The nanobody covered a surface formed mainly by the N-terminal strand and the following helix of a bacterial type II toxin-antitoxin system RelE/ParE family toxin, where hydrophobic side chains lay beside exposed glutamates.

Target sequence: MYELEWLPEAVEDLSRLDRPVAQRIFDKMRWLAENFEQVTPEPLRGEWRGVYKLRVGPYRVLYTVDRENRRITVHLVGHRRDVYRR

Starting nanobody sequence: EVQLLESGGGEVQPGGSLRLSCAASGFTFSNYAMSWYRQAPGKQREWVSTISDSGFALYAESVKGRFTISRDNAKNTLYLQMSSLRAEDTAVYYCATYERRERLPIGATPKYWGQGTLVTVKP

Predicted starting complex, target first:
């Protein structure tokens, strides 16, 4: 089981979404952390190398993984149209 | 200059309560998310909780339901109400903040840290 950390920008991102949407994103991310060893994470490329994405409807959660310390860190949450321009 | 100063640490028995405070100065406190981290002896620093500028809060699973983060923007003060304390909560507790101007998502850590306040929960 991986520990889940939310960076301040990601918390601010969640705070600006409709509550049901934010709850769904949080729940899916928690499920990911609990089940990470059985999941094939989806990596990003280019300038986002080393970052993974989780898809939640039209939203993306951008996160990094520290496998040595078993920690997942959420950096950004946003609509797929906008999140990569941040 | 940005300054963060924690207080309210001490010794408690298991099941006890403490309230930590973090006095902030040198920036517009109400514009930034604020976090608590902790570091037990011999362990890596771990995230405890973050509260957004508008008061939306998230918690680490290990503290959810026992700790409550809050802020008073008029007093530039961050709080952590701790209850049902356990021996594993023993740590130095730090408040921290990012300056939102940093655009380095990979490997990002809070830019500003307090000196910490020690919480000891006796076995």
């Amino acid at each position: 089981m991986y520990e889940l950390e939310w960076l301040p920008e990601a918390v601010e991102d969640l705070s600006r979404l409709d509550r049901p949407v934010a709850q769904r994103i949080f729940d899916k991310m928690r499920w990911l952390a609990e089940n990470f060893e059985q999941v094939t994470p989806e990596p990003l490329r280019g300038e986002w190398r080393g970052v993974y994405k989780l898809r939640v409807g039209p939203y993306r959660v951008l996160y990094t993984v520290d496998r040595e310390n078993r920690r997942i860190t959420v950096h950004l949450v946003g609509h797929r149209r906008d999140v990569y321009r941040r | 200059e940005v300054q963060l100063l924690e207080s309210g640490g001490g010794e408690v028995q298991p099941g006890g309560s403490l309230r930590l405070s973090c006095a902030a100065s040198g920036f517009t406190f109400s514009n930034y998310a604020m976090s608590w981290y902790r570091q037990a002896p011999g362990k890596q620093r771990e995230w405890v909780s973050t509260i957004s500028d508008s008061g939306f809060a998230l918690y680490a699973e290990s503290v959810k339901g026992r700790f409550t983060i809050s802020r008073d923007n008029a007093k530039n003060t961050l709080y952590l109400q701790m209850s049902s304390l356990r021996a594993e909560d023993t740590a130095v507790y730090y408040c921290a903040t990012y300056e939102r101007r940093e655009r380095l998502p990979i490997g990002a850590t809070p830019k500003y840290w307090g000196q910490g306040t020690l919480v000891t929960v006796k076995p």

Residues were numbered sequentially along each chain, without an antibody scheme. All structures and effects on binding were computed predictions, and none was measured.

Initially, binder framework residue W47 lay against target L4, E5 and W6, while the binder's CDR2 covered the helix around target V11 and E12. Each step mutated the parent sequence, meaning the best binder obtained up to that point.

P105Y appeared to impair predicted binding severely. In the binder's CDR3, P105 had only grazed target H75, yet the tyrosine variant could not be placed reliably. Proline may have held the loop in shape, or the larger ring may have lacked room.

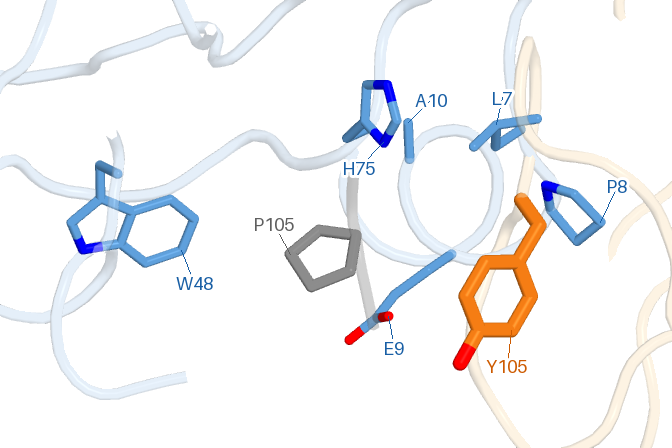
P105Y overlaid on the parent pose near target W48 and H75, with the old side chain gray, the new one orange and target residues blue. Only one of the repeated predictions is pictured each time, with dashes for its possible hydrogen bonds; the text follows the consensus of the predictions, so the two can differ.

With F56I, predicted binding fell sharply. The CDR2 phenylalanine had rested against target V11, L14 and S15, and no dependable binding mode remained with isoleucine. A shorter, branched side chain probably could not span this stretch of helix as the ring had.

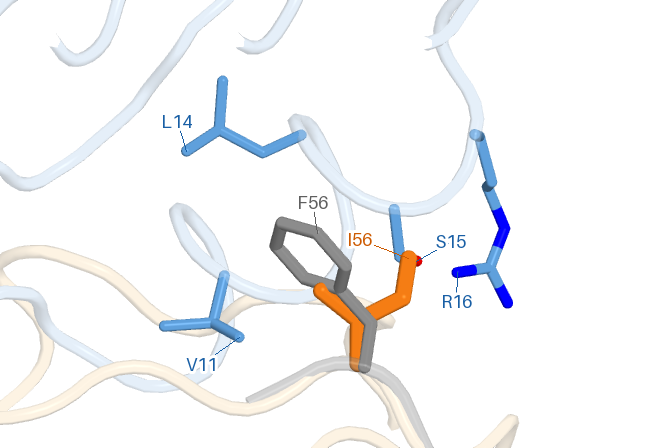
F56I overlaid on the parent pose near target V11, L14 and S15.

S52V was of interest because it improved predicted binding. Serine in CDR2 had contacted target E12, whereas valine also reached V11, plausibly adding hydrophobic contact. Binder L104 gained a backbone hydrogen bond to target E9, and this variant became the parent sequence.

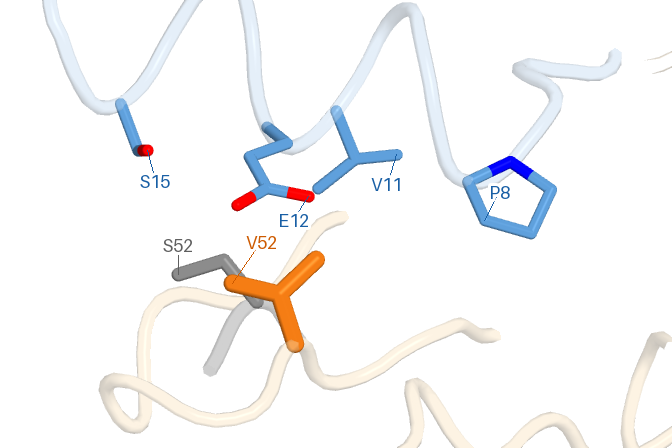
S52V beside target P8, V11, E12 and S15.

K111Y appeared to weaken modelled binding. Neither side chain at this CDR3 position made a lasting contact with the target, and binder R100 gained a salt bridge to target E12, so the contacts did not explain the decline.

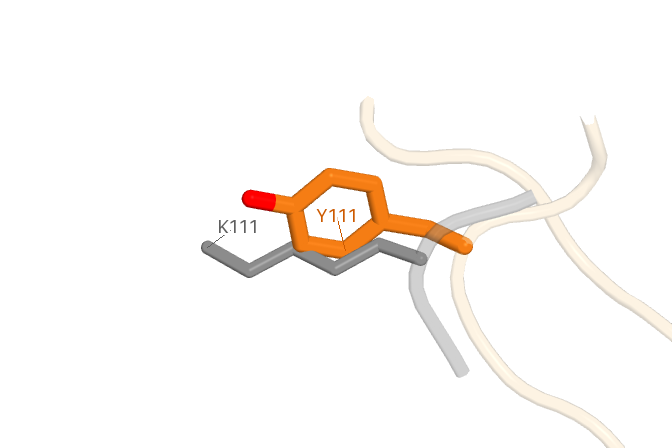
K111Y, with no target residue near enough to be drawn.

For T50F+F56T, predicted binding dropped steeply. In CDR2, T50 had lain against target P8 and V11, and F56 along the same helix; the variant had no reliable placement. Crowding at the first site and loss of the ring at the second were both plausible causes.

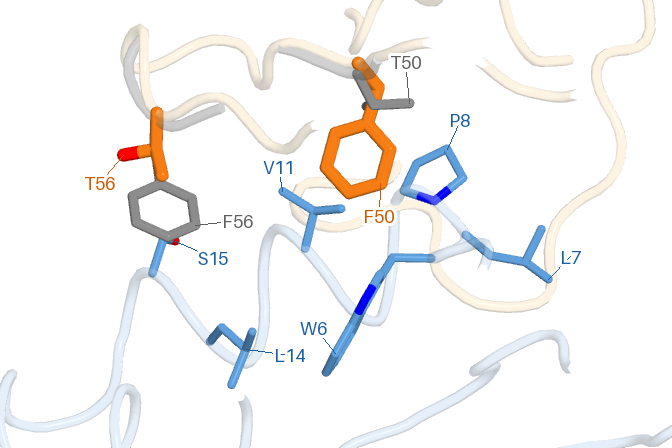
T50F+F56T overlaid on the parent pose near target P8, V11 and L14.

L58T+L104I merited attention because it greatly impaired predicted binding. CDR2 residue L58 had contacted target W6, V11 and F26, a hydrophobic patch probably less suited to threonine, while L104 in CDR3 had made the backbone bond to target E9. No convincing complex emerged, and the two effects could not be separated.

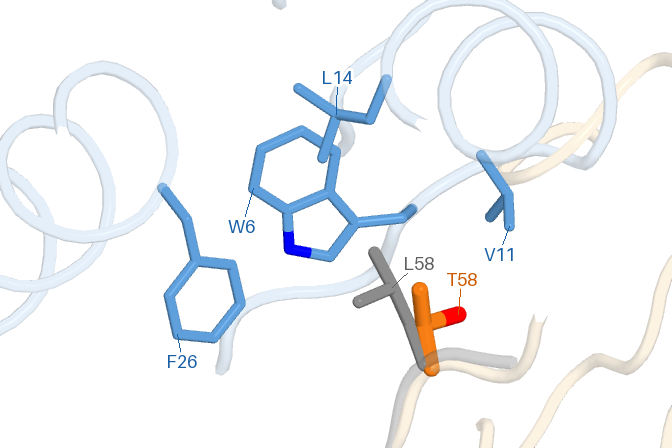
L58T overlaid on the parent pose near target W6, V11 and F26.

R103Y appeared to reduce predicted binding markedly. The CDR3 arginine had leaned on target R86 and hydrogen-bonded to its backbone, whereas tyrosine left the binder's position uncertain. Arginine's flexible reach may have suited the target's C-terminus better than a rigid ring.

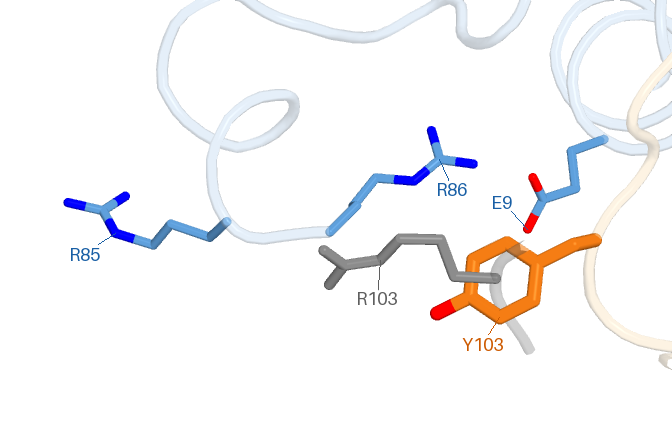
R103Y overlaid on the parent pose near target E9, R85 and R86.

With V52S+D53S, predicted binding rose, and the variant became the parent sequence. The restored binder S52 kept contact with target V11 and E12, while S53 hydrogen-bonded to E12, where aspartate had placed a like charge. Binder A33 regained its packing and backbone bond with target E12, and binder T50 bonded to the backbone of target W6, although binder L104 lost its bond to target E9. Only D53S now distinguished the design from the start, suggesting that relief of charge repulsion underlay the gain.

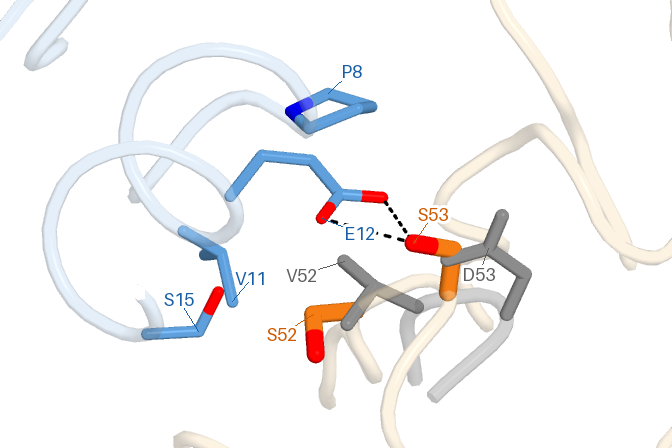
V52S+D53S beside target V11, E12 and S15.

L58F+R103Y was notable for a large loss of predicted binding. Binder L58 had occupied the patch around target W6, and binder R103 now only brushed target R86. The variant could not be positioned with confidence, but R103Y alone had done the same earlier, so the effect of phenylalanine remained unknown.

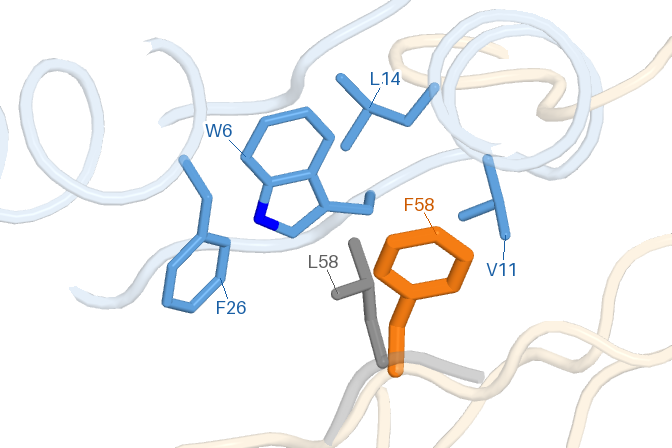
L58F overlaid on the parent pose near target W6, V11 and F26.

S52D appeared to damage modelled binding heavily. Binder S52 had sat against target V11 and E12, and aspartate yielded no trustworthy arrangement. Since serine and valine were both accommodated, the likely difficulty was a negative charge beside the target glutamate.

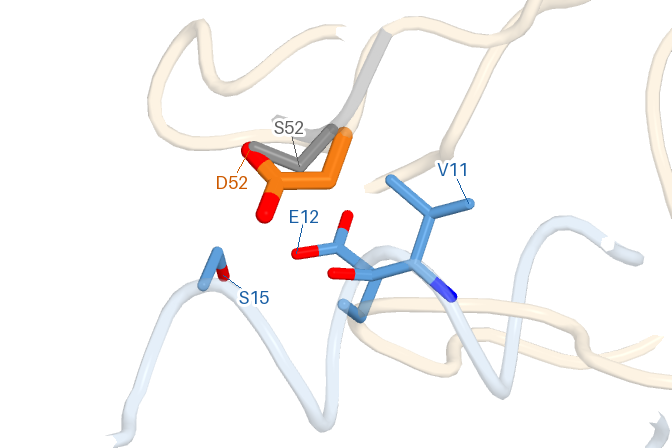
S52D overlaid on the parent pose near target V11, E12 and S15.

For F56V+Y98G, predicted binding fell far below that of the parent sequence. The pair removed two binder rings, F56 from target V11, L14, S15 and R19, and CDR3 residue Y98 from target P8, leaving no reliable complex. The result echoed F56I, although glycine may also have loosened CDR3.

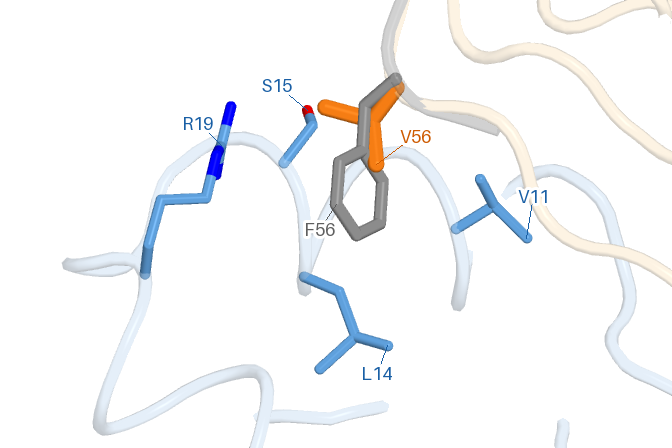
F56V overlaid on the parent pose near target V11, L14, S15 and R19.

N31R was of interest because it left predicted binding essentially unchanged. Both side chains at this CDR1 position only skimmed target E12, so the added positive charge apparently found no steady partner. The parent sequence was retained.

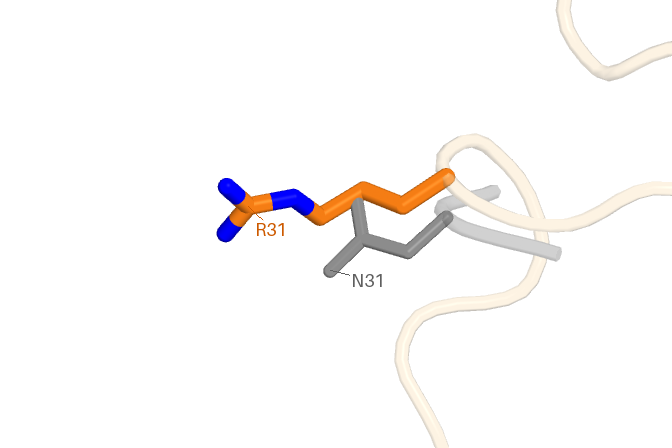
N31R, with no target residue near enough to be drawn.

T50W appeared to impair predicted binding greatly. Binder T50 had combined a hydrogen bond to the backbone of target W6 with packing against V11. The tryptophan variant lacked a dependable placement, probably because the indole was too large for a site so near the target backbone.

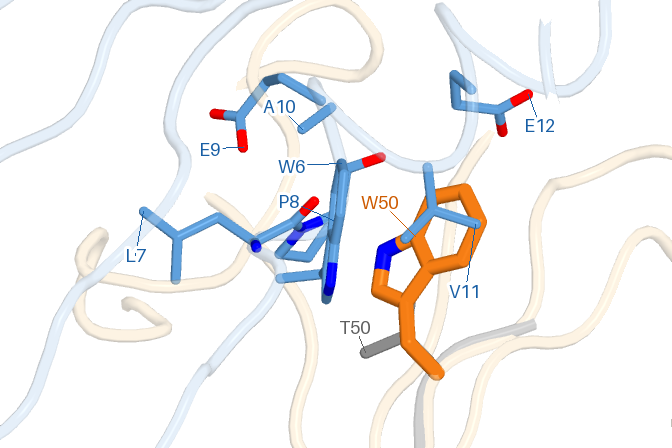
T50W overlaid on the parent pose near target W6, P8 and V11.

With A33L+T50I, predicted binding declined. A33 in CDR1 had fitted against target P8 and E12, and binder T50 against target W6 and V11. The binder adopted a different pose in which neither new residue steadily touched the target, perhaps because the added bulk prevented the original close approach.

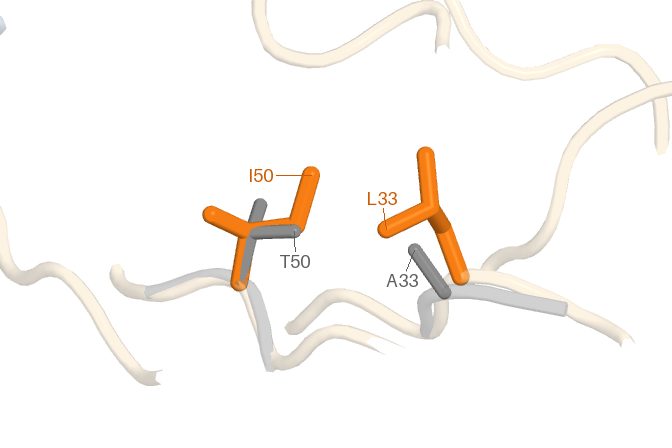
A33L+T50I with the old binder overlaid on the new pose and no target residue near enough to be drawn.

A33N+T50V drew attention because it sharply lowered predicted binding. Asparagine enlarged the binder side chain facing target P8 and E12, while valine kept threonine's shape but lacked a hydroxyl for the backbone of target W6. Either change could have accounted for the absence of a credible pose.

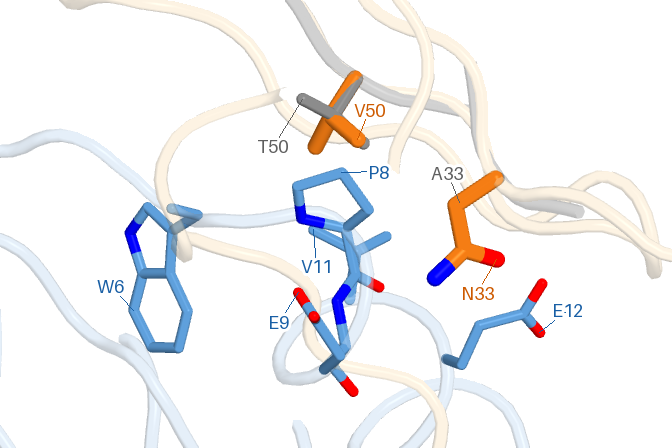
A33N+T50V overlaid on the parent pose near target W6, P8 and E12.

S53R appeared to have little effect on predicted binding and was not kept. Arginine preserved the backbone bond to target E12 and formed a salt bridge with it, but also approached the positively charged target R16. Binder T50 gained contact with target P8, while binder A33 lost its backbone bond to target E12. These gains and losses may have cancelled.

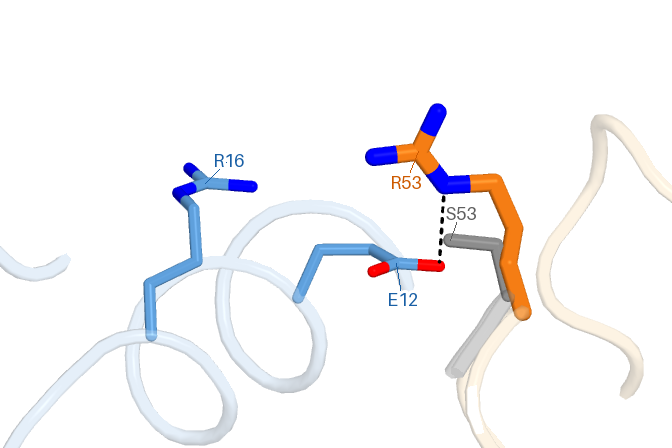
S53R beside target E12 and R16.

With Y98R, predicted binding increased, and the mutation entered the parent sequence. Tyrosine had packed against target P8, which arginine scarcely reached, and binder L104 lost contact with target L76. The contacts therefore did not explain the gain, although a positive charge near target E9 and E12 may have been favorable.

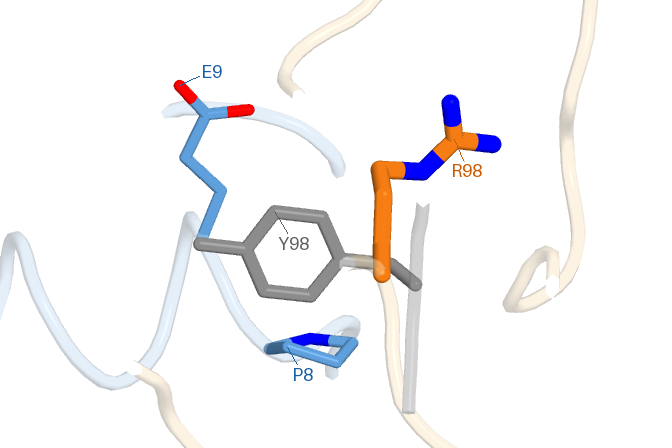
Y98R beside target P8 and E9.

K111Y was worth a second look because, in this parent sequence, it barely moved predicted binding. The position again made no stable target contact, although binder R98 now packed against target P8 and binder R103 against target R86. The mutation was not carried forward.

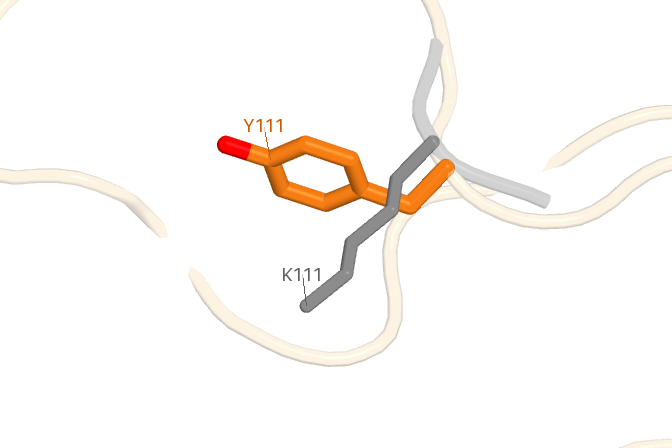
K111Y, with no target residue close enough to be shown.

Y32S+R103W appeared to impair predicted binding. CDR1 position 32 only grazed target E12 before and after, whereas binder position 103 exchanged a salt bridge with target E47 for packing against R85 and R86. Binder R101 also came near the like-charged target R16. Poorer charge pairing was a plausible cause, but neither mutation was isolated.

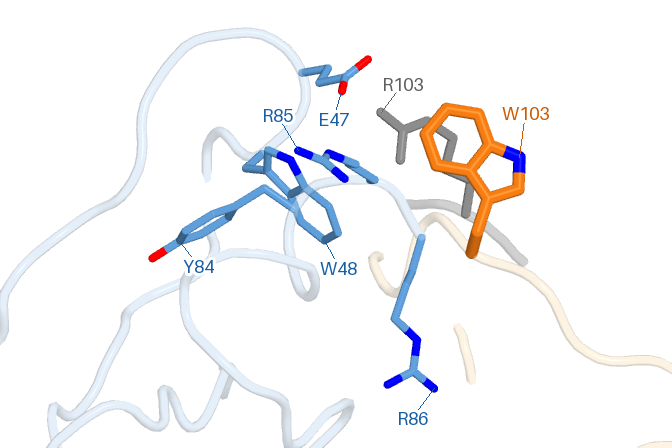
R103W beside target E47, W48, Y84, R85 and R86.

The best design overall carried D53S+Y98R and was predicted to bind far better than the start, with a confidently modelled interface.

Final nanobody sequence: EVQLLESGGGEVQPGGSLRLSCAASGFTFSNYAMSWYRQAPGKQREWVSTISSSGFALYAESVKGRFTISRDNAKNTLYLQMSSLRAEDTAVYYCATRERRERLPIGATPKYWGQGTLVTVKP

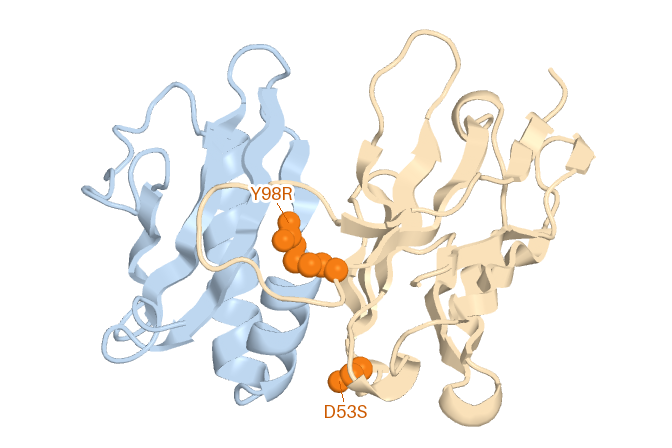
The whole final complex, with the target pale blue, the binder pale orange and the side chains of D53S+Y98R as orange spheres.

The predictions favored a binder that covered the target's hydrophobic ridge while accommodating its glutamates. The framework held the strand, with binder W47 against target L4 to W6 and binder Y37 bonded to target E5. In CDR2, aromatic F56 covered target V11, L14 and S15, and L58 met target W6 and F26. Small residues appeared to suit binder positions 33 and 50, alanine and threonine respectively, although positions 33 and 58 were never varied alone.

Near target E12, the predictions favored a small, uncharged residue at binder position 52 and a hydrogen-bond donor, serine or arginine, at 53. In CDR3 they favored arginine at 98 and 103 and proline at 105, with binder R101 and R103 pairing with target E9 and E47. They disfavored aspartate at binder positions 52 and 53, aromatic bulk at 50, 103 and 105, and loss of the ring at 56.